# Mutating a helical minibinder against a Novosphingobium GST N-terminal domain-containing protein

Target sequence: MTDPFRPVLYLKSTCPHCLKLRIFLLEAGLLDRFEQRIFTQGDDAEAAIRAELALHFDKVTFPTVQYEPGRFMKDSDAIIAHYAAEAGLDSARLPVFAAYAGSVLPKYMEVRKELNALKQDT

Starting binder, 76 residues: MEEEIEEKFKIRRQIIAEMLDQLIKSLKEEFGGGSKKGKEVFKRLDDELEDFYKLIQDSAFDNWDKRLEEFEYEDQ

The two are predicted to dock like this:
């Protein structure tokens, strides 16, 4: 009898889509299932995480999950859909996730666009 | 039992709050906030975050039973 595989999350600490995934998994009660490999840009963990993922992808992006041994998935919405389906959950029914994905994240992106525009309007 | 549930609430709020703080801090480091227009833009985000923090406090555990009859209503 083999131990069940523990899926691995690869996360960047300042990525709003990584936060979206973590909020979903936390609210769904699934987050503890995962080994989380998290880096902040420039820390010691970044190089190791990027090197590991570069063995499997030409372009490394975050979040990424290794959902089965040697099998990886990118794109936060795809990862959320995968685990919601596995758990028989509708992510839209999770109130904290819905508020983050539907309000906070869009506002963050709107604000980022506005700040970029202000920066270019010298 | 009540203590265990209360500790889970605390952990969830703290995890989310810490991640949000990191996200906002990184945005401020990238763009700065010295201009009047920049401060107004950041204030709108801060107002949204305040509402979200209040939602986390109140709804993460009290509203779990509130499910939509999801696909039947959305298919209409």
């Amino acid at each position: 009898m083999t131990d069940p595989f523990r899926p691995v999350l690869y996360l960047k600490s300042t990525c709003p889509h990584c936060l979206k995934l973590r909020i979903f998994l936390l609210e769904a009660g699934l987050l503890d299932r995962f080994e989380q490999r998290i880096f902040t840009q420039g820390d010691d963990a970044e190089a190791a995480i990027r090197a590991e993922l570069a063995l499997h992808f030409d372009k490394v992006t975050f979040p990424t999950v290794q959902y089965e041994p040697g099998r990886f998935m990118k794109d936060s919405d795809a990862i959320i859909a995968h685990y919601a389906a596995e758990a028989g959950l509708d992510s839209a029914r999770l109130p904290v996730f819905a508020a983050y994905a539907g309000s906070v994240l869009p506002k963050y992106m709107e604000v980022r666009k506005e700040l970029n525009a202000l920066k270019q309007d010298t | 039992m009540e203590e265990e549930i209360e500790e889970k609430f605390k952990i969830r709020r703290q995890i989310i709050a810490e991640m949000l703080d990191q996200l906002i801090k990184s945005l401020k480091e990238e763009f700065g906030g010295g201009s009047k227009k920049g401060k107004e833009v950041f204030k709108r985000l801060d107002d949204e975050l305040e509402d979200f923090y209040k939602l986390i406090q109140d709804s993460a555990f009290d509203n779990w039973d509130k499910r939509l009859e999801e696909f039947e209503y959305e298919d209409q």

The site on this GST N-terminal domain-containing protein has two parts: a loop and helix from Thr14 to Glu27, and a helical stretch from Val96 to Lys119. Both mix hydrophobic and charged side chains. The binder's first helix spans the two parts, its second follows the later stretch, and its third touches target Glu27 through Trp64. All structures and binding changes here are computed, not measured in the lab.

Mutations always refer to the binder, and each mutant is built on the running best and compared with it.

## 1. I16M + K37N

Ile16, in the first helix, rests against target Ile23 and Leu26, while Lys37, in the second, meets target Leu118. The I16M + K37N mutant is predicted to bind more weakly than the starting design, which stays the running best. Both replacements keep these partners, and Met16 also reaches target Val96, so the contacts do not explain the loss.

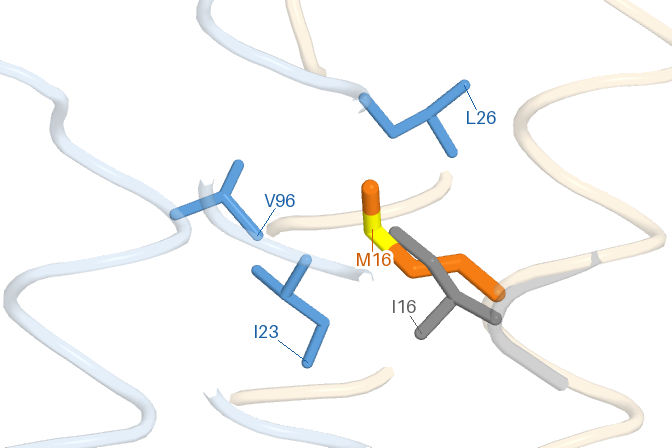
I16M beside target Ile23, Leu26 and Val96, with the old side chain gray, the new one orange and the target's residues blue. Dashes in these pictures mark polar contacts in a single prediction; the discussion ignores those that don't recur across predictions.

## 2. L68F + F71L

Leu68 and Phe71 sit in the third helix, without lasting target contact. After L68F + F71L, the predicted affinity is about the same, and the pair is not kept. The new residues also stay clear of the target, which probably explains the indifference.

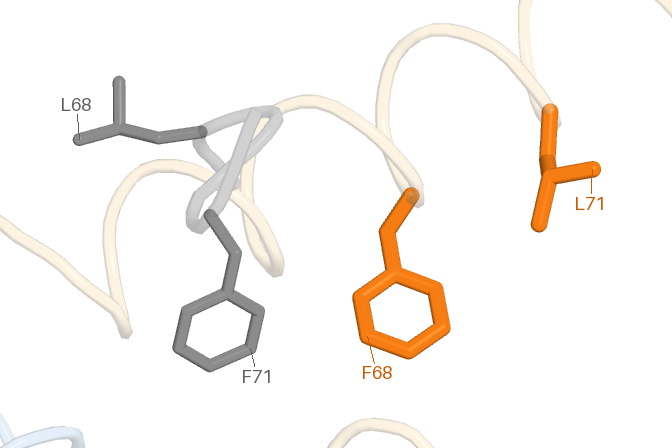
L68F + F71L, with the old binder laid onto the new pose and no target residue close enough to draw.

## 3. R12W + E70K

Arg12, in the first helix, lies against target Leu26, and Glu70, in the third, has no steady partner. The predicted effect of R12W + E70K on binding is neutral, so the running best stands. Trp12 touches target Leu26 and Val96, while Lys70 remains out of contact. Extra hydrophobic surface here seems to add little.

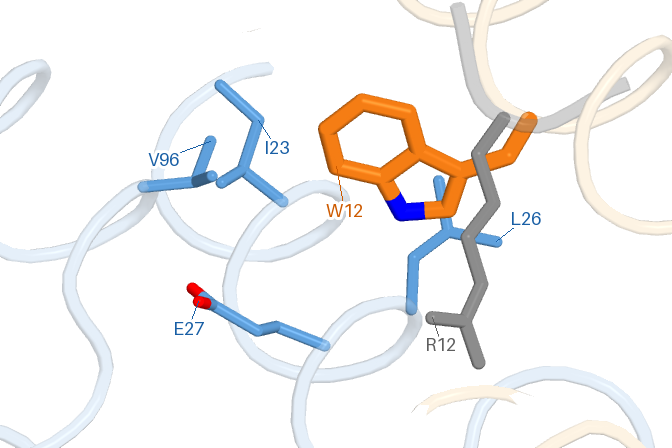
R12W with target Ile23, Leu26, Glu27 and Val96.

## 4. S26M + E48D

Ser26, in the first helix, touches target Thr14. Glu48, in the second, lies along target Ser103, Val104 and Lys107. The prediction for S26M + E48D is unfavorable, and the mutant is dropped. Met26 still meets Thr14, but Asp48 retains only Lys107, which binder Leu45 no longer touches. Aspartate preserves the charge with less reach and lower helix propensity, a plausible cost, though Met26 may contribute.

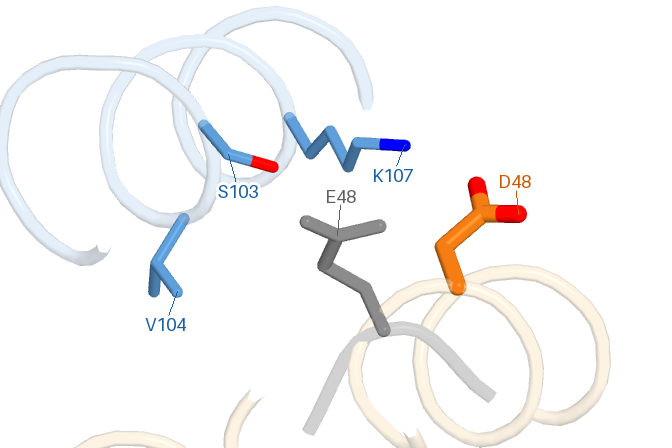
E48D with target Ser103, Val104 and Lys107.

## 5. V41I + R44K

Both positions are in the second helix. Val41 contacts target Val111, Glu114 and Leu115, while Arg44 forms a salt bridge with target Glu114 but lies near the like-charged Lys107. The modeled complex suggests that V41I + R44K tightens binding, and it becomes the running best.

Ile41 extends to target Leu118, and binder Leu45 gains target Tyr108. Lys44 keeps the salt bridge without the close approach to Lys107. Fuller packing and reduced repulsion are both plausible, and their shares cannot be separated.

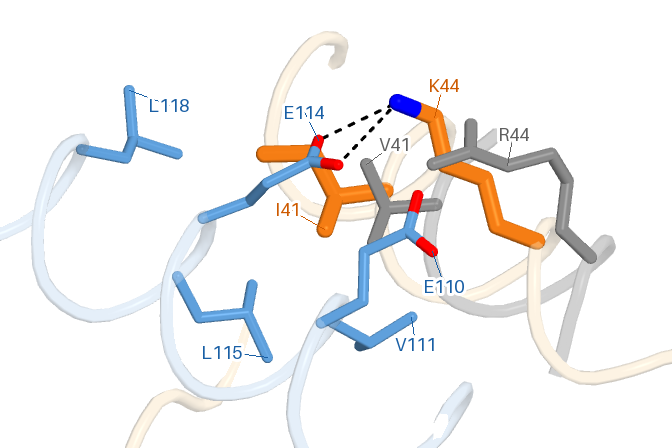
V41I + R44K with target Glu110, Val111, Glu114, Leu115 and Leu118.

## 6. I41K + L45Y

Ile41 covers target Val111, Glu114, Leu115 and Leu118. One turn along, Leu45 meets target Lys107, Tyr108 and Val111. The I41K + L45Y mutant is expected to bind far more weakly than the running best and is discarded. The complex cannot be modeled reliably, so its contacts are unknown. A charge on this largely hydrophobic patch, a bulky ring beside it, or both could disrupt the fit.

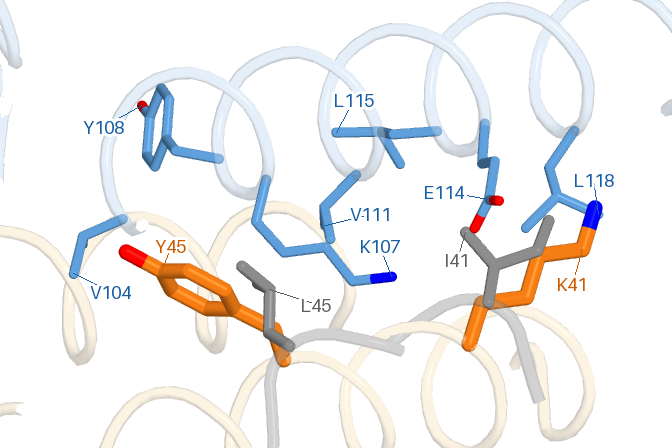
I41K + L45Y with target Val104, Lys107, Tyr108, Val111, Glu114, Leu115 and Leu118.

## 7. R12Y + L49F

Arg12 contacts target Leu26, and Leu49, in the second helix, only grazes target Val104. After R12Y + L49F, the computed affinity is essentially unchanged, and neither mutation is retained. Tyr12 keeps Leu26 and hydrogen-bonds to target Asp32, which also pairs with binder Lys8. Phe49 settles against Val104. These gains may be offset by binder Ile41 losing target Leu118 and Lys44 lying less snugly against target Glu114.

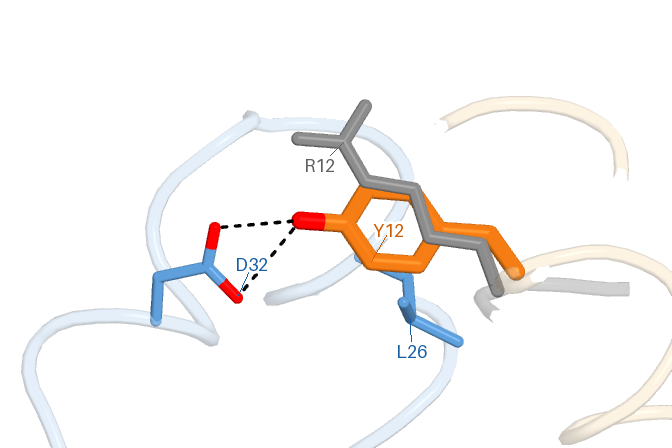
R12Y with target Leu26 and Asp32.

## 8. L23K + I56F

Binder Leu23, in the first helix, sits among target Thr14, Pro16 and Tyr108. Ile56, in the second, touches target Val96. The predicted effect of L23K + I56F on binding is strongly negative, leaving the running best in place.

Phe56 keeps Val96. Lys23 leaves Pro16 and Tyr108, lies along target Thr14, Cys15 and Leu19, and hydrogen-bonds to the target's Ser13 backbone. That bond probably cannot repay lost hydrophobic packing and a partly buried charge, although Phe56 is not cleared.

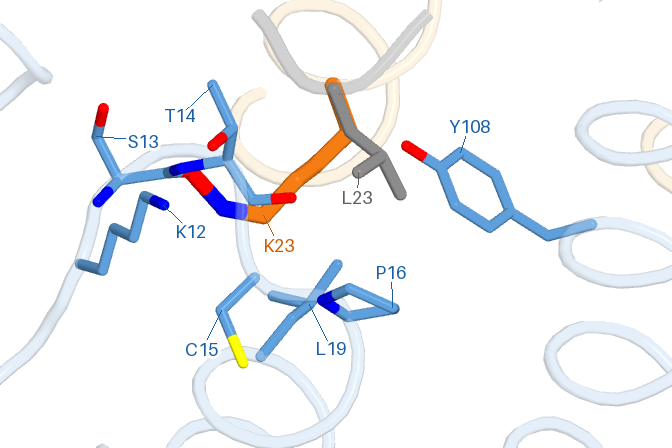
L23K with the target's Lys12 to Pro16 segment, Leu19 and Tyr108.

## 9. L23D + F52Y

Leu23 bridges target Thr14, Pro16 and Tyr108, while Phe52, in the second helix, rests among target Val96, Ala99, Tyr100 and Val104. L23D + F52Y is predicted to be highly unfavorable and is set aside. Tyr52 preserves its partners and adds a hydrogen bond to the Val96 backbone, but Asp23 holds only Thr14. The short, charged side chain is the likelier cause: with either charge at position 23, contact with Pro16 and Tyr108 disappears.

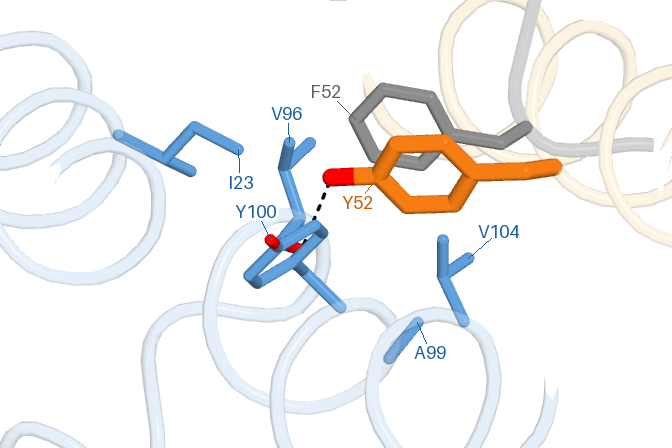
F52Y with target Ile23, Val96, Ala99, Tyr100 and Val104.

## 10. L27E + F42Y

Leu27, in the first helix, contacts target Tyr108, Arg112 and Leu115. Phe42 approaches the same Leu115 from the second helix. Modeling suggests that L27E + F42Y greatly loosens binding, so it is not carried forward. No dependable pose emerges. Glutamate might seem a match for Arg112, but it replaces a hydrophobic side chain where the binder's helices converge, and the tyrosine hydroxyl may also be hard to accommodate.

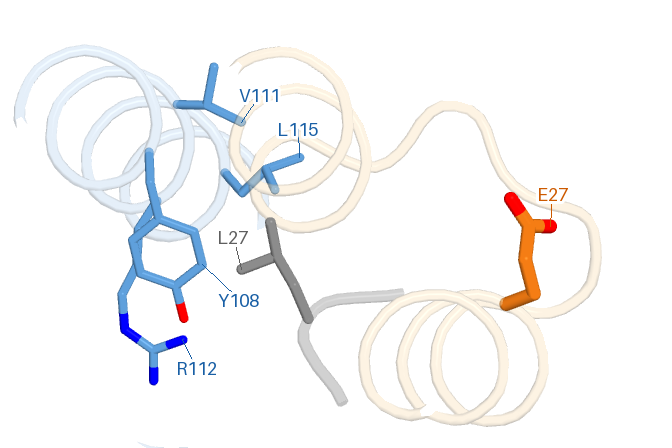
L27E, laid onto the earlier design's pose, with target Tyr108, Val111, Arg112 and Leu115.

## 11. L45Q + E48Q

In the running best, Leu45 meets target Lys107, Tyr108 and Val111, and Glu48 touches Lys107. The L45Q + E48Q mutant is predicted to show weaker binding, and it is dropped. Gln45 hydrogen-bonds to the Tyr108 backbone but loses Val111, while Gln48 hydrogen-bonds to target Ser103 and touches Val104. The new bonds may not compensate for losing leucine's hydrophobic surface or the negative charge near Lys107.

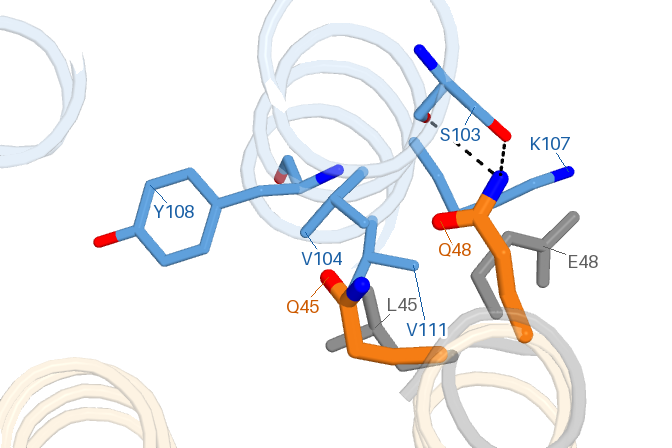
L45Q + E48Q with target Ser103, Val104, Lys107, Tyr108 and Val111.

## 12. L23I + G38E

Leu23 contacts target Thr14, Pro16 and Tyr108, and Gly38, in the second helix, just brushes target Leu115 and Leu118. After L23I + G38E, the predicted affinity is higher, making this the new running best.

Binder Ile23 keeps leucine's partners and adds target Cys15 and Leu19. Binder Met19 gains target Ser13, although Phe31 loses target Arg112 and Ile41 loses Leu118. Glu38 remains at the margin. Isoleucine's branching may fit the site better, while replacing glycine may steady the helix, and neither is tested alone.

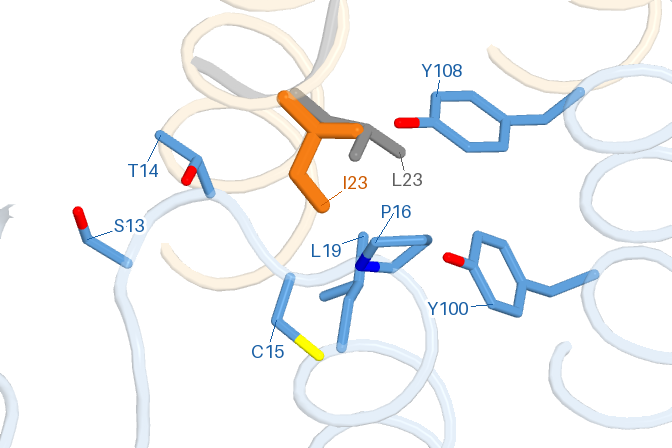
L23I with the target's Ser13 to Pro16 segment, Leu19, Tyr100 and Tyr108.

## 13. E2I + I15M

In the first helix, Glu2 has no steady target contact and Ile15 leans on target Leu26. The computed effect of E2I + I15M on binding is neutral, and the running best is unchanged. Ile2 finds no partner, while Met15 exchanges Leu26 for target Arg22 and Leu31, apparently an even trade.

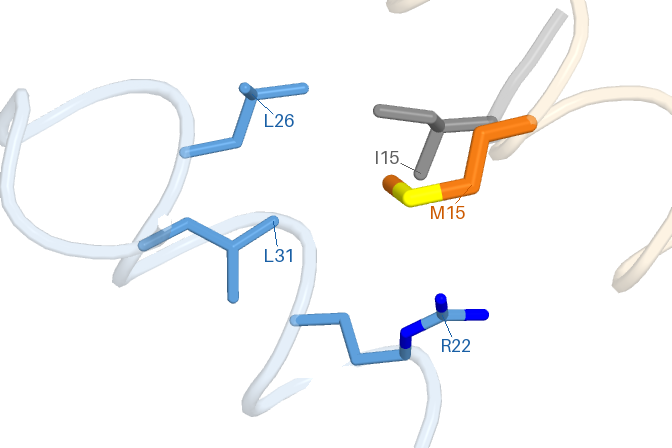
I15M with target Arg22, Leu26 and Leu31.

## 14. I5F + M19Q

Also in the first helix, Ile5 has no lasting partner, whereas Met19 touches target Ser13, Cys18, Leu19 and Arg22. I5F + M19Q has no appreciable predicted effect and is not adopted. Phe5 stays out of contact. Gln19 loses Cys18 but hydrogen-bonds to target Arg22 and the backbone of Lys12 and Ser13. These polar partners probably let an amide substitute for methionine.

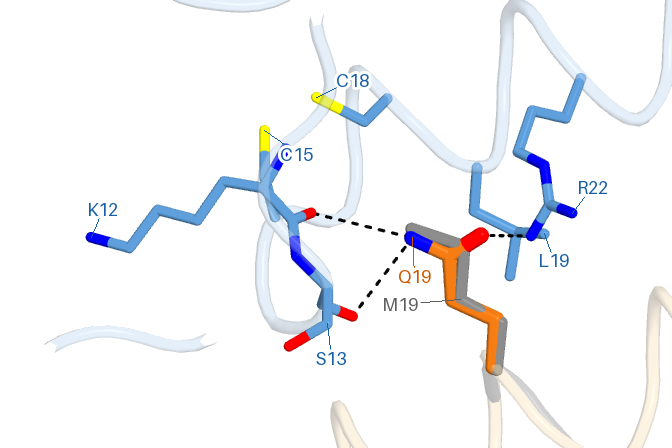
M19Q with target Lys12, Ser13, Cys15, Cys18, Leu19 and Arg22.

## 15. R12T + F52M

Arg12 touches target Leu26, and Phe52 contacts target Val96, Ala99, Tyr100 and Val104. The modeled complex suggests that R12T + F52M leaves binding about where it was, so the running best remains. Thr12 still reaches Leu26, and Met52 keeps all but Val96, while binder Ile41 regains target Leu118. An aromatic ring appears dispensable at position 52 when a flexible hydrophobic chain takes its place.

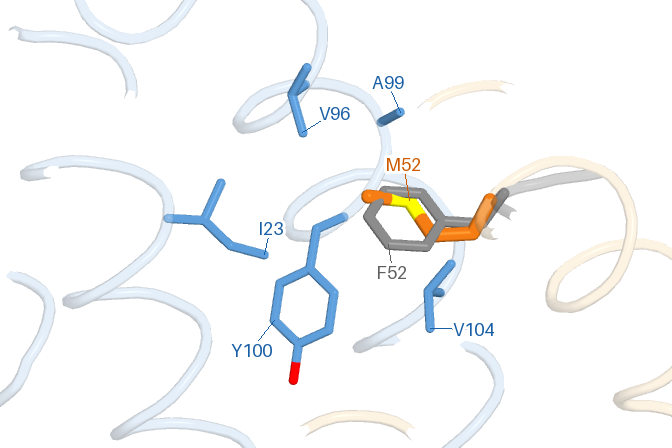
F52M with target Ile23, Val96, Ala99, Tyr100 and Val104.

## 16. M19Y + F52W

Met19 lies against target Ser13, Cys18, Leu19 and Arg22, and Phe52 occupies the patch around target Tyr100. The M19Y + F52W mutant is expected to bind more weakly than the running best and is discarded. Tyr19 loses Cys18 and hydrogen-bonds to the target's Lys12 backbone. Trp52 adds target Ile23 and a hydrogen bond to the Val96 backbone. The contacts offer no clear explanation, though either larger ring could strain the fit.

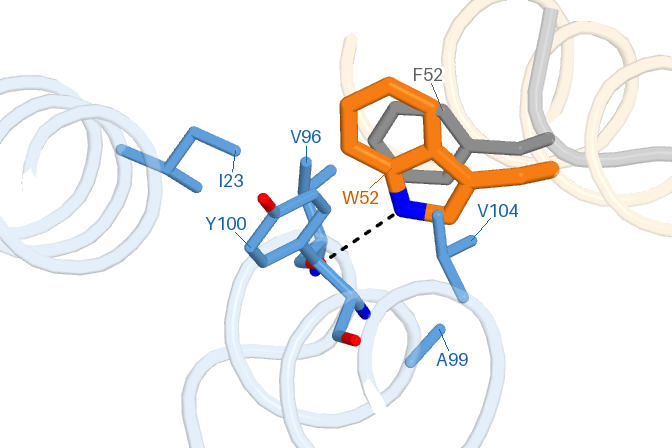
F52W with target Ile23, Val96, Ala99, Tyr100 and Val104.

## 17. I23T + F42I

Binder Ile23 touches target Thr14, Cys15, Pro16, Leu19 and Tyr108, while Phe42 meets target Leu115. After I23T + F42I, the predicted affinity is lower, and the pair is dropped. Ile42 keeps Leu115, but Thr23 loses Cys15 and Leu19. Threonine is branched like isoleucine yet smaller and more polar, so it probably fills the site less well. Shrinking Phe42 may also matter.

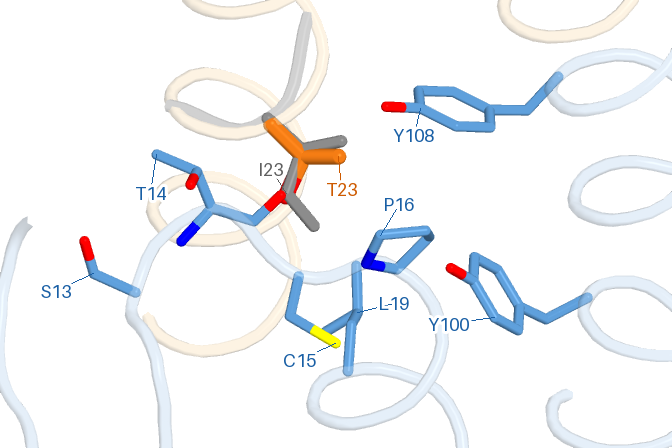
I23T with the target's Ser13 to Pro16 segment, Leu19, Tyr100 and Tyr108.

## 18. I15M + K44L

Ile15 contacts target Leu26, and Lys44 forms a salt bridge with target Glu114. The predicted effect of I15M + K44L on binding is neutral, so neither is kept. Met15 again moves to target Arg22 and Leu31, and Leu44 trades the salt bridge for contact with target Val111. Since I15M also appears in an earlier neutral mutant, the salt bridge seems replaceable by hydrophobic packing.

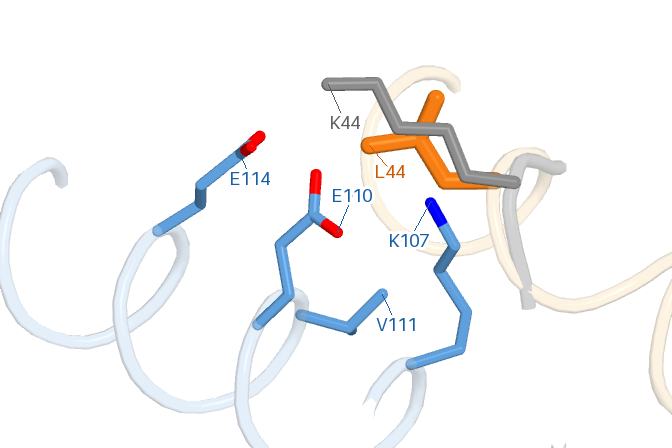
K44L with target Lys107, Glu110, Val111 and Glu114.

## The resulting design

The best design overall is mutant 12, carrying L23I + G38E + V41I + R44K. It is predicted to bind more strongly than the starting design, with a confidently modeled interface.

Final sequence: MEEEIEEKFKIRRQIIAEMLDQIIKSLKEEFGGGSKKEKEIFKKLDDELEDFYKLIQDSAFDNWDKRLEEFEYEDQ

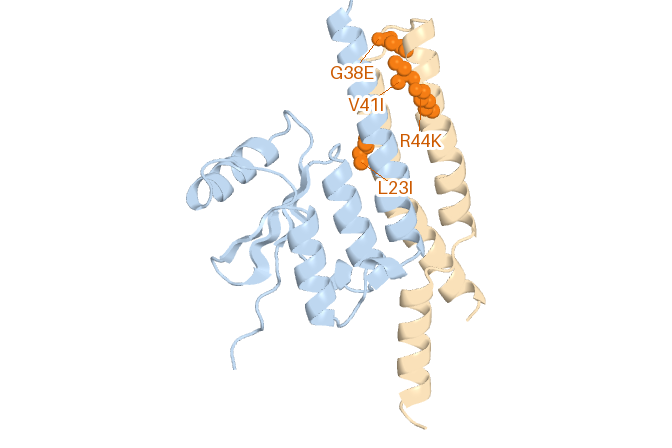
The whole final complex, with the target pale blue, the binder pale orange and side chains that differ from the start as orange spheres.

## What this target wants from a binder

The predictions favor hydrophobic side chains of moderate size at the center of the interface, with the caveat that every mutation was tested in a pair. Binder position 23 suits isoleucine, set among target Thr14, Cys15, Pro16, Leu19 and Tyr108. Binder Leu27, Ile41, Phe42 and Leu45 together cover target Tyr108, Val111 and Leu115 and are worth preserving. Position 52 accepts phenylalanine or methionine against target Ala99, Tyr100 and Val104.

Around this center, the models favor keeping binder Glu48 near target Lys107. Position 44 takes lysine facing target Glu114 or leucine facing Val111, and position 19 takes methionine or glutamine. Glu38 belongs to a favorable pair, though it hardly touches the target. Position 12 tolerates varied side chains and position 15 accepts methionine, while the tested changes away from the interface bring no predicted gain.

The clearest thing to avoid is charge at binder positions 23, 27 or 41, a feature of every mutant with a large predicted loss. Mutants with threonine at 23, glutamine at both 45 and 48, aspartate at 48, or large rings at both 19 and 52 are also disfavored. New hydrogen bonds alone are a poor guide: the predictions favor keeping the hydrophobic center well filled.